Researcher: The target is a two-component system response regulator from Bacteroidota, possibly just one domain of it: MKKKLMAIDDEKSIRFILESTFKSDYDIISWDNGLDALNDLQSGNLPDLIICDIEMPQMDGFEFITQVRASGFFDDIPLIMLSGKEDSKDKVRCFETGADDYLLKPFNPKELKARISRRLKSRDMFLERFGN

The starting nanobody, numbered sequentially along the chain, is: QVQLVESGGGLVQPRGSLRLSCAASGFLSDFIAVSWYRQAPGKEREMVSTIIIDNGDTNYSDSVKGRFTISRDNAKNTVYLHMNSLKPEDTAVYYCNALRDNGSPWGQGTQVTVSS

Backbone model:
């Protein structure tokens, strides 16, 4: 059974690139805003990893992370942030708010794929070691 | 530094056709994706179409689906937008944008005007 990805980005071209990049290895679902994505999580549709843009209208990526990490139900989902600008304050804030990784746009799809695979593999290895 | 140059815009009558070109100064095979965007006066820039260079996957906005076709010619390092059944609502400056490992360059734009 394929691992599930959730991608959140208000740019249609970025959502298409992410979907095309990951469709062969993952079940990927994308949202154009944080509120609809959060509603999907609250409905029990849990991904194995979230890719989230910082700059989005209404609910930005920081507010989205805050809501995810405040949940007792889905607070541990690995989360990679994408940023359109290089800003050390935004990077620090991402990690302080609870992101697991951070990557600048424009991103290399091969690099993003490797980061996702590493995060998911690390979680699986933990569960195998401590789940026995 | 890679540059993109759009061409092929102009004035066209309704239901007419145009082909826009986005010529890259480097190898198209080094790009991840190329997108066409457009911006009409007083409106936000909007995505029109995207092509993934590696596998040829394409996407279109609902407003152009069935009328526009994006394609690529790696030998000429060029991406095309074939625009058919043009409407006055298609009047805009059309831009191409490339996604690369080390940048996301934009072209300067080409004006498309569909007479009313």
């Amino acid at each position: 059974m394929k691992k599930k990805l959730m991608a959140i980005d208000d740019e249609k071209s970025i959502r298409f690139i992410l979907e095309s990049t990951f469709k062969s290895d993952y079940d990927i679902i994308s949202w154009d805003n944080g509120l609809d994505a959060l509603n999907d999580l609250q409905s029990g549709n849990l991904p194995d990893l979230i890719i989230c843009d910082i700059e989005m209208p209404q609910m930005d990526g920081f507010e989205f992370i805050t809501q995810v990490r405040a949940s007792g139900f889905f607070d541990d989902i690995p989360l990679i942030m994408l940023s359109g600008k290089e800003d050390s304050k935004d990077k620090v804030r991402c990690f302080e708010t609870g992101a697991d990784d951070y990557l600048l746009k424009p991103f290399n799809p091969k690099e993003l794929k490797a980061r996702i695979s590493r995060r998911l593999k690390s979680r699986d290895m933990f569960l195998e070691r401590f789940g026995n | 530094q890679v540059q993109l140059v759009e061409s092929g815009g102009g004035l066209v009558q309704p239901r007419g056709s145009l082909r826009l070109s986005c010529a890259a100064s480097g190898f198209l095979s080094d790009f991840i994706a190329v997108s066409w965007y457009r911006q009409a006066p007083g409106k936000e820039r909007e995505m029109v179409s995207t092509i993934i260079i590696d596998n040829g996957d394409t996407n279109y906005s609902d407003s152009v689906k069935g009328r526009f076709t994006i394609s690529r010619d790696n030998a000429k390092n060029t991406v095309y937008l074939h625009m058919n059944s043009l409407k006055p609502e298609d009047t805009a400056v059309y831009y191409c944008n490339a996604l690369r490992d080390n940048g996301s360059p934009w072209g300067q734009g080409t004006q498309v005007t569909v007479s009313s």

Modeller: All the structures and outcomes here are computed, not measured.

Researcher: In the binder, CDR1's Ala33 rests on target Ile17, and CDR3's Asp101 packs against and hydrogen-bonds to target Asn108. Does Ala33Leu + Asp101Pro raise binding?

Modeller: No, predicted binding drops, and the mutant has no reliable placement on the target. Leucine may crowd Ile17, or proline may distort the loop, but their effects can't be separated.

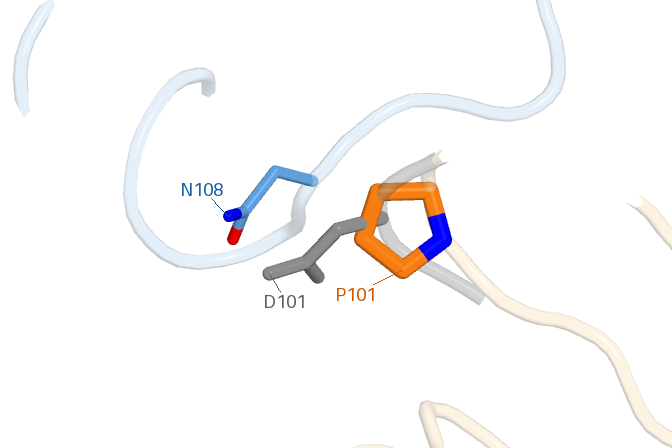
Asp101Pro beside target Asn108, with the old side chain gray, the new one orange and the target blue. Here and below, any dashes link polar atoms that lie close in one sampled model; the description keeps to bonds found in a majority of the models.

Researcher: Binder Ile52, in CDR2, packs against target Phe16, Ile17 and Ser20. Is binding lower or higher after Ile52Val?

Modeller: Higher, in the prediction, so this becomes the best design so far. Valine keeps Phe16 and Ile17, while binder Asp57 now packs against Phe16 and Ser20. Removing one carbon may let CDR2 settle closer to that helix.

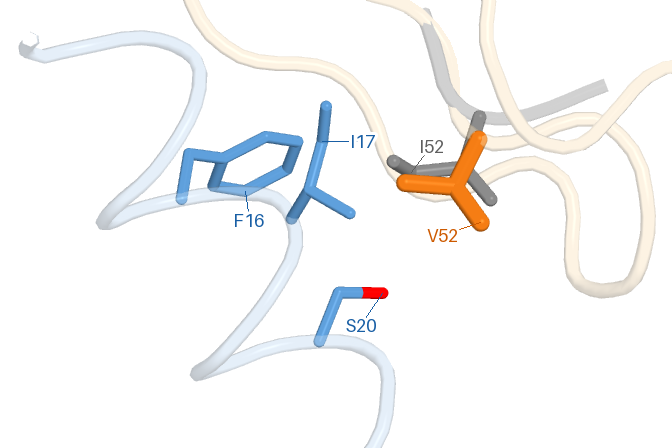
Ile52Val with target Phe16, Ile17 and Ser20.

Researcher: Asn102 in CDR3 has no consistent contact with the target. Would I regret ordering Asn102Lys?

Modeller: Not really; predicted binding is about unchanged. Lysine finds no steady partner either, which probably explains why its charge matters little. Asn102 stays.

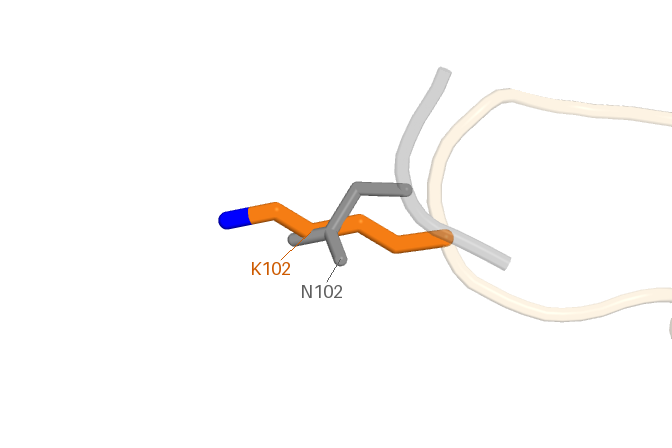
Asn102Lys, with no target residue near enough to draw.

Researcher: Ser104 in CDR3 just grazes target Pro106. How would Ser104Leu change the interaction?

Modeller: It is predicted to weaken it. Leucine makes no lasting contact, binder Asp101 shifts its packing from target Asn108 to Lys105, and binder Ile32 picks up target Phe107. The extra bulk seems to disturb the fit around this target loop.

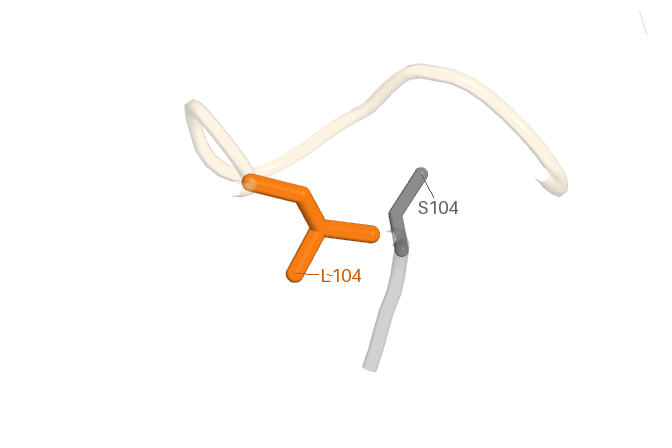
Ser104Leu, with the old binder laid onto the new pose and no target residue near enough to draw.

Researcher: Asn59 in CDR2 lies against target Phe16. How does Asn59Trp affect the favourability of binding?

Modeller: The computed favourability goes down. Tryptophan reaches target Lys12 as well as Phe16, but two framework hydrogen bonds disappear: binder Tyr37 to target Ser13, and the backbone bond between binder Tyr60 and Lys12. Val52 also loses Ile17. The large ring probably shifts the binder on the helix.

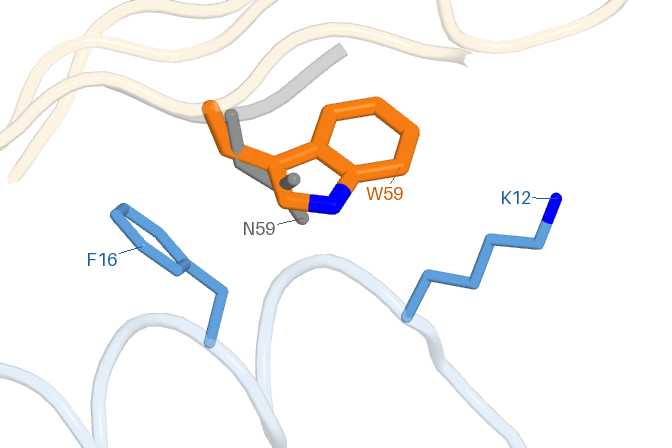
Asn59Trp with target Lys12 and Phe16.

Researcher: Thr50 in CDR2 also packs on target Phe16. What would you expect Thr50Arg to do to binding strength?

Modeller: Weaken it greatly, according to the prediction, which gives no dependable bound arrangement. A long, charged side chain probably can't fit, or stay hydrated, beside the nonpolar Phe16 and Ile17.

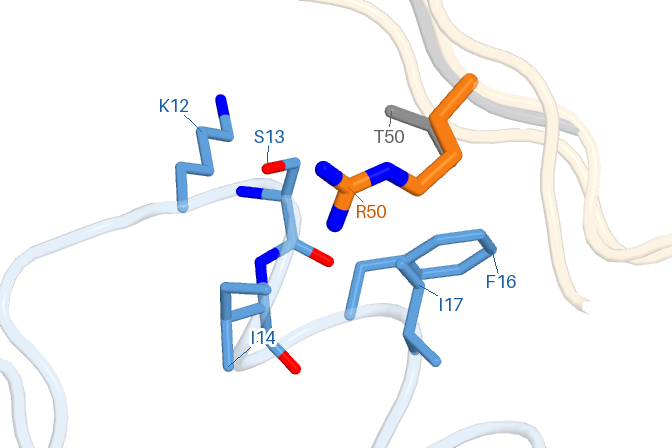
Thr50Arg laid onto the earlier design's pose, with target Lys12, Ser13, Ile14, Phe16 and Ile17.

Researcher: Ser35 in CDR1 brushes target Ser13. Asp57 in CDR2 packs on Phe16, hydrogen-bonds to Ser20 and forms a salt bridge with Lys23. Does Ser35His + Asp57Glu raise binding?

Modeller: No, predicted binding falls sharply, and the docking becomes uncertain. Histidine may be too big beside Ser13, or glutamate, despite keeping the charge, too long to serve both Ser20 and Lys23. Either or both could be responsible.

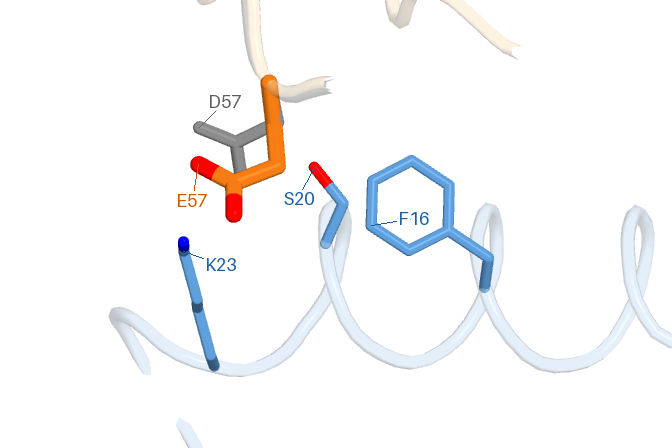
Asp57Glu laid onto the earlier design's pose, with target Phe16, Ser20 and Lys23.

Researcher: Back to binder Asp101 and its hydrogen bond to target Asn108. Is binding lower or higher after Asp101Ser?

Modeller: Neither; the prediction is essentially the same. Serine gives up Asn108 and only skims target Pro106, and Tyr60's bond to Lys12 also drops out. Neither hydrogen bond looks essential. Asp101 is retained.

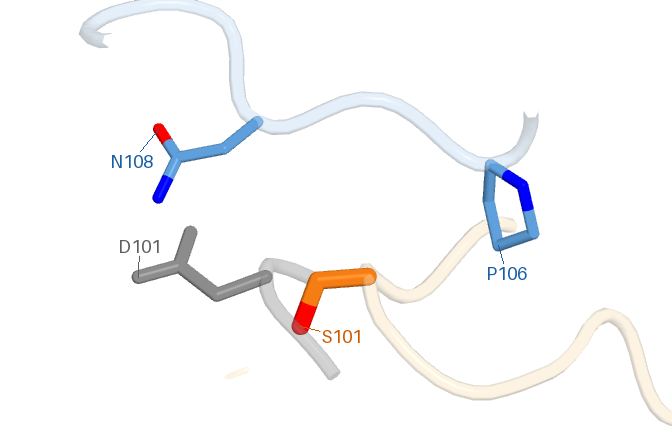
Asp101Ser with target Pro106 and Asn108.

Researcher: Thr58 in CDR2 makes only glancing contact with target Phe16. Would I regret ordering Thr58Ile?

Modeller: Not really; computed binding holds level, though Tyr60 again loses Lys12. Isoleucine is just as marginal against Phe16, suggesting that the side chain points away from it. The substitution isn't adopted.

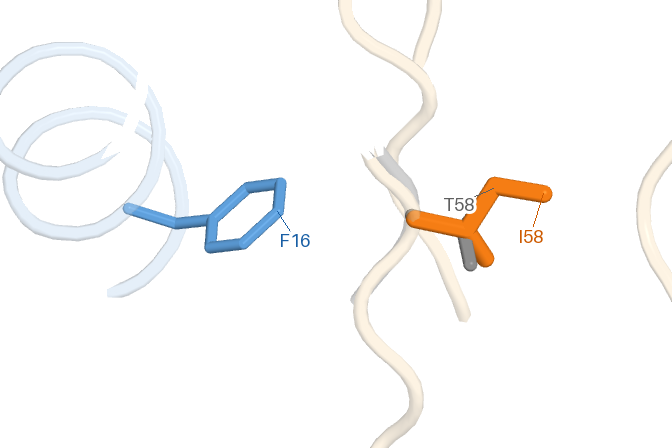
Thr58Ile with target Phe16.

Researcher: Binder Thr50 sits on target Phe16, and Ser104 grazes Pro106. How would Thr50Ile + Ser104Gly change the interaction?

Modeller: It likely wouldn't, by the prediction, so neither is kept. Isoleucine covers target Ser13, Phe16 and Ile17, while glycine has no steady contact. Both framework hydrogen bonds and Val52's contact with Ile17 are lost, so gains and losses may cancel.

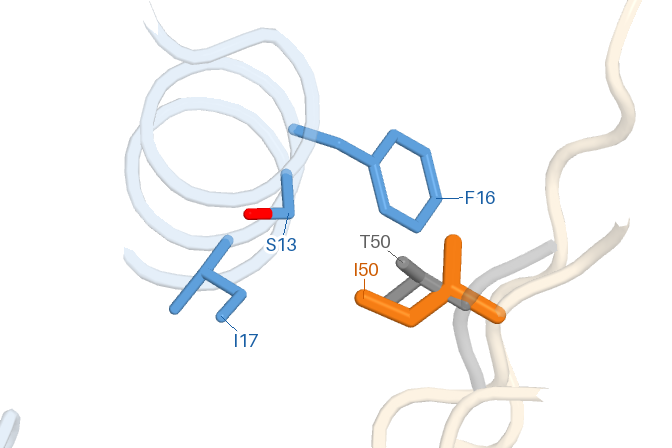
Thr50Ile with target Ser13, Phe16 and Ile17.

Researcher: Gly103 in CDR3 sits at the fringe of target Pro106. How does Gly103Glu affect the favourability of binding?

Modeller: The computed favourability goes up, making this the best design so far. Glutamate itself hardly meets Pro106, but binder Asn102 gains a hydrogen bond to that residue's backbone. Asp101 loosens from Asn108, and Val52 from Ile17. Replacing a flexible glycine may steady CDR3 in a useful shape.

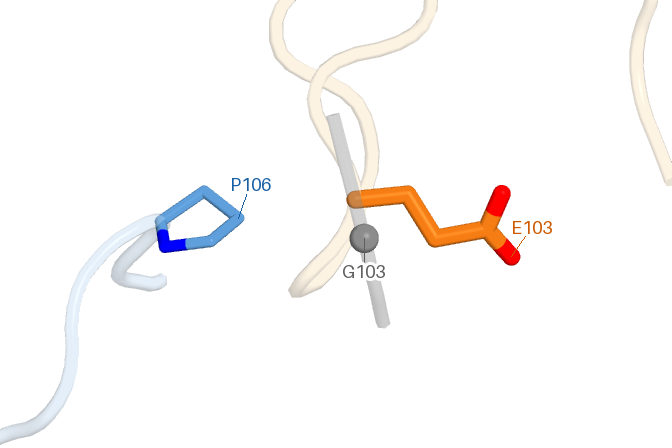
Gly103Glu with target Pro106.

Researcher: Binder Thr58 still only brushes target Phe16. What would you expect from Thr58Trp?

Modeller: Probably nothing; predicted binding is flat, and threonine stays. Even tryptophan gains no real packing on Phe16, which again suggests an outward-facing position.

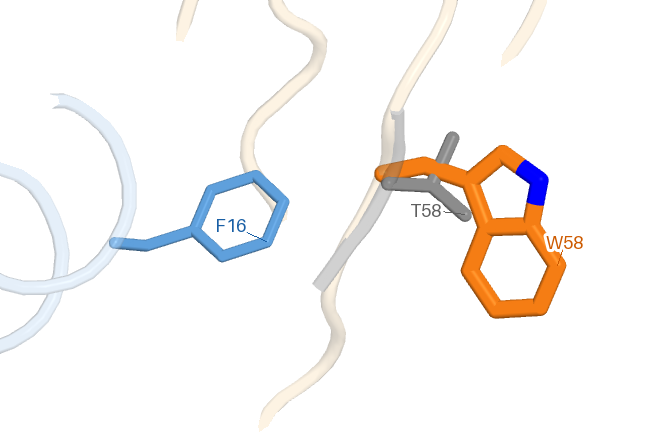
Thr58Trp with target Phe16.

Researcher: Binder Val52 now packs on target Phe16 and Ser20, while Asp101 lightly touches Phe107 and Asn108. Does Val52Ile + Asp101Trp raise binding?

Modeller: No, it lowers predicted binding. Isoleucine regains Ile17 and tryptophan lies against Asn108, but Asp57 stops packing on Ser20 and Asn102 loses its bond to Pro106. This fits the earlier preference for valine, though tryptophan may also contribute.

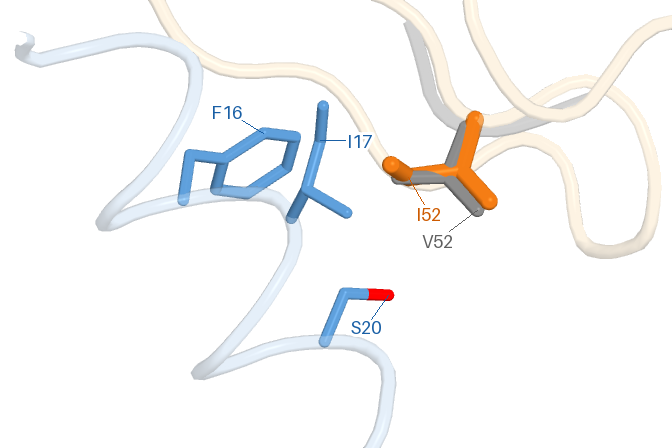
Val52Ile with target Phe16, Ile17 and Ser20.

Researcher: With binder Val52 on target Phe16 and Ser20, and Thr58 grazing Phe16, is binding lower or higher after Val52Gln + Thr58Tyr?

Modeller: Much lower, as modelled. Glutamine trades its packing for hydrogen bonds to target Ser20 and Thr21, tyrosine remains peripheral, and Asn102 loses Pro106. Since position 58 tolerates tryptophan, I suspect the loss of nonpolar contact at 52, though it isn't tested alone.

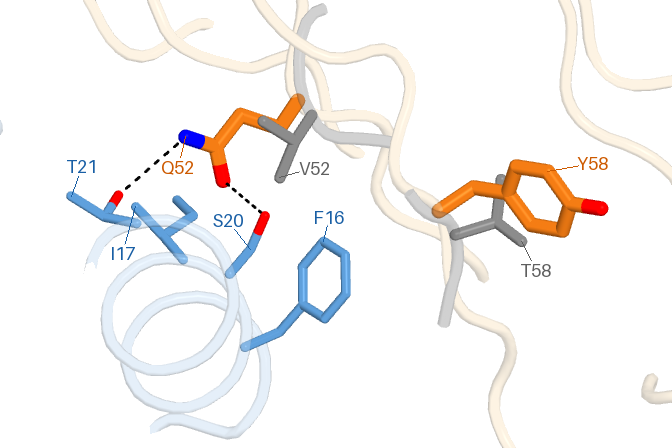
Val52Gln + Thr58Tyr with target Phe16, Ile17, Ser20 and Thr21.

Researcher: Binder Asp101 skims target Phe107 and Asn108, and Ser104 now packs on Pro106. Would I regret ordering Asp101Leu + Ser104Tyr?

Modeller: Probably; predicted binding gets worse. Leucine packs against Asn108 and tyrosine against Pro106, but Asn102's hydrogen bond is lost. One or both larger side chains may push CDR3 out of position.

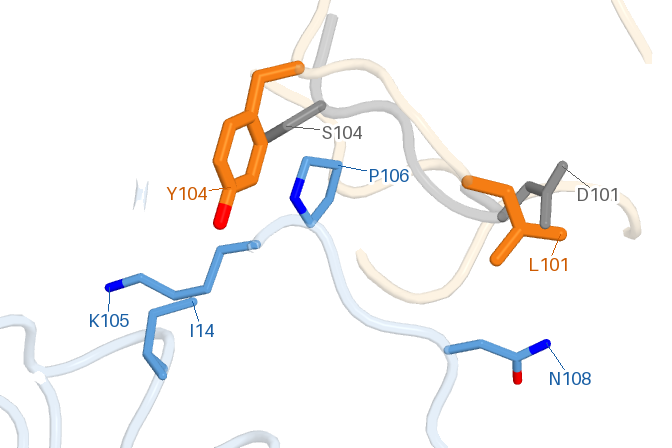
Asp101Leu + Ser104Tyr with target Ile14, Lys105, Pro106 and Asn108.

Researcher: Binder Thr58 is at the edge of target Phe16, and Arg100 in CDR3 has no regular partner on the target. How would Thr58Ala + Arg100Lys change the interaction?

Modeller: It is predicted to strengthen it, and the pair becomes the best design so far. Alanine still only grazes Phe16 and lysine makes no steady contact, though binder Thr50 now reaches target Ile17. The contacts don't really explain the gain, and neither substitution can be credited alone.

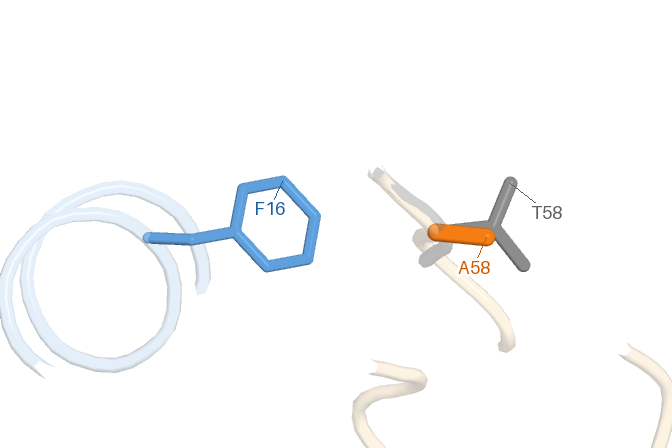
Thr58Ala with target Phe16.

Researcher: Binder Ser104 rests against target Pro106. How does Ser104Glu affect the favourability of binding?

Modeller: The computed favourability goes down, so serine stays. Glutamate still packs on Pro106, and the contacts show no cause. Together with the leucine result, it suggests that larger side chains suit this spot poorly.

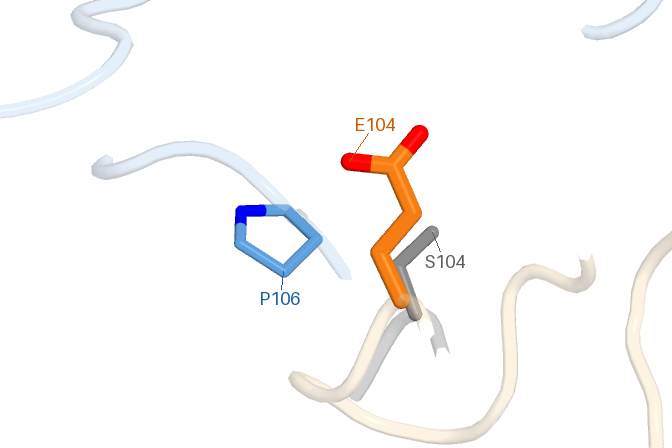
Ser104Glu with target Pro106.

Researcher: Which design is best overall?

Modeller: The one carrying Ile52Val + Thr58Ala + Arg100Lys + Gly103Glu. Its modelled interface is confident, and it is predicted to bind far better than the start: QVQLVESGGGLVQPRGSLRLSCAASGFLSDFIAVSWYRQAPGKEREMVSTIVIDNGDANYSDSVKGRFTISRDNAKNTVYLHMNSLKPEDTAVYYCNALKDNESPWGQGTQVTVSS

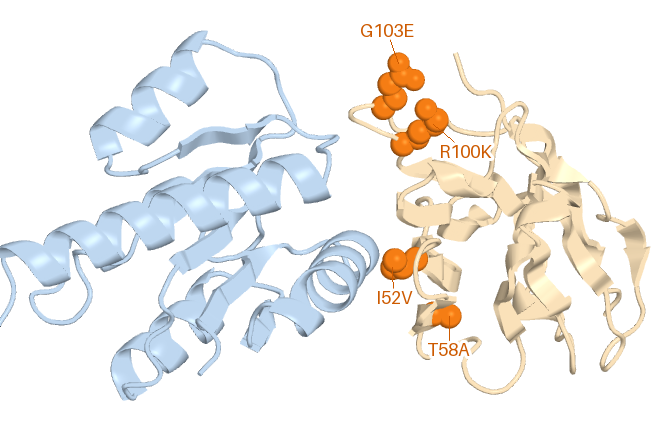
The whole final complex, with the target pale blue, the binder pale orange and the side chains that differ from the start as orange spheres.

Researcher: What does this target want from a binder?

Modeller: The predictions favor compact, uncharged side chains against target Phe16 and Ile17, supplied by binder Ala33, Thr50, Val52 and Asn59, with Leu99 also on Ile17. Polar partners ring that patch: binder Asn55 and Asp57 bond to target Ser20, Asp57 pairs with Lys23, and Tyr37 and Tyr60 bond to Ser13 and Lys12. Binder Ile32, Leu99 and a small Ser104 cover the target's stretch from Pro106 to Pro109, and glutamate is preferred to glycine at binder position 103.

Binder position 58 tolerates varied side chains, 101 accepts serine, and 102 accepts lysine. The predictions argue against arginine at 50, tryptophan at 59, larger residues at 104 and, less certainly, glutamine at 52 or bulk at 101. Here they tend to reward small adjustments that let existing contacts settle over large side chains that reach for new ones.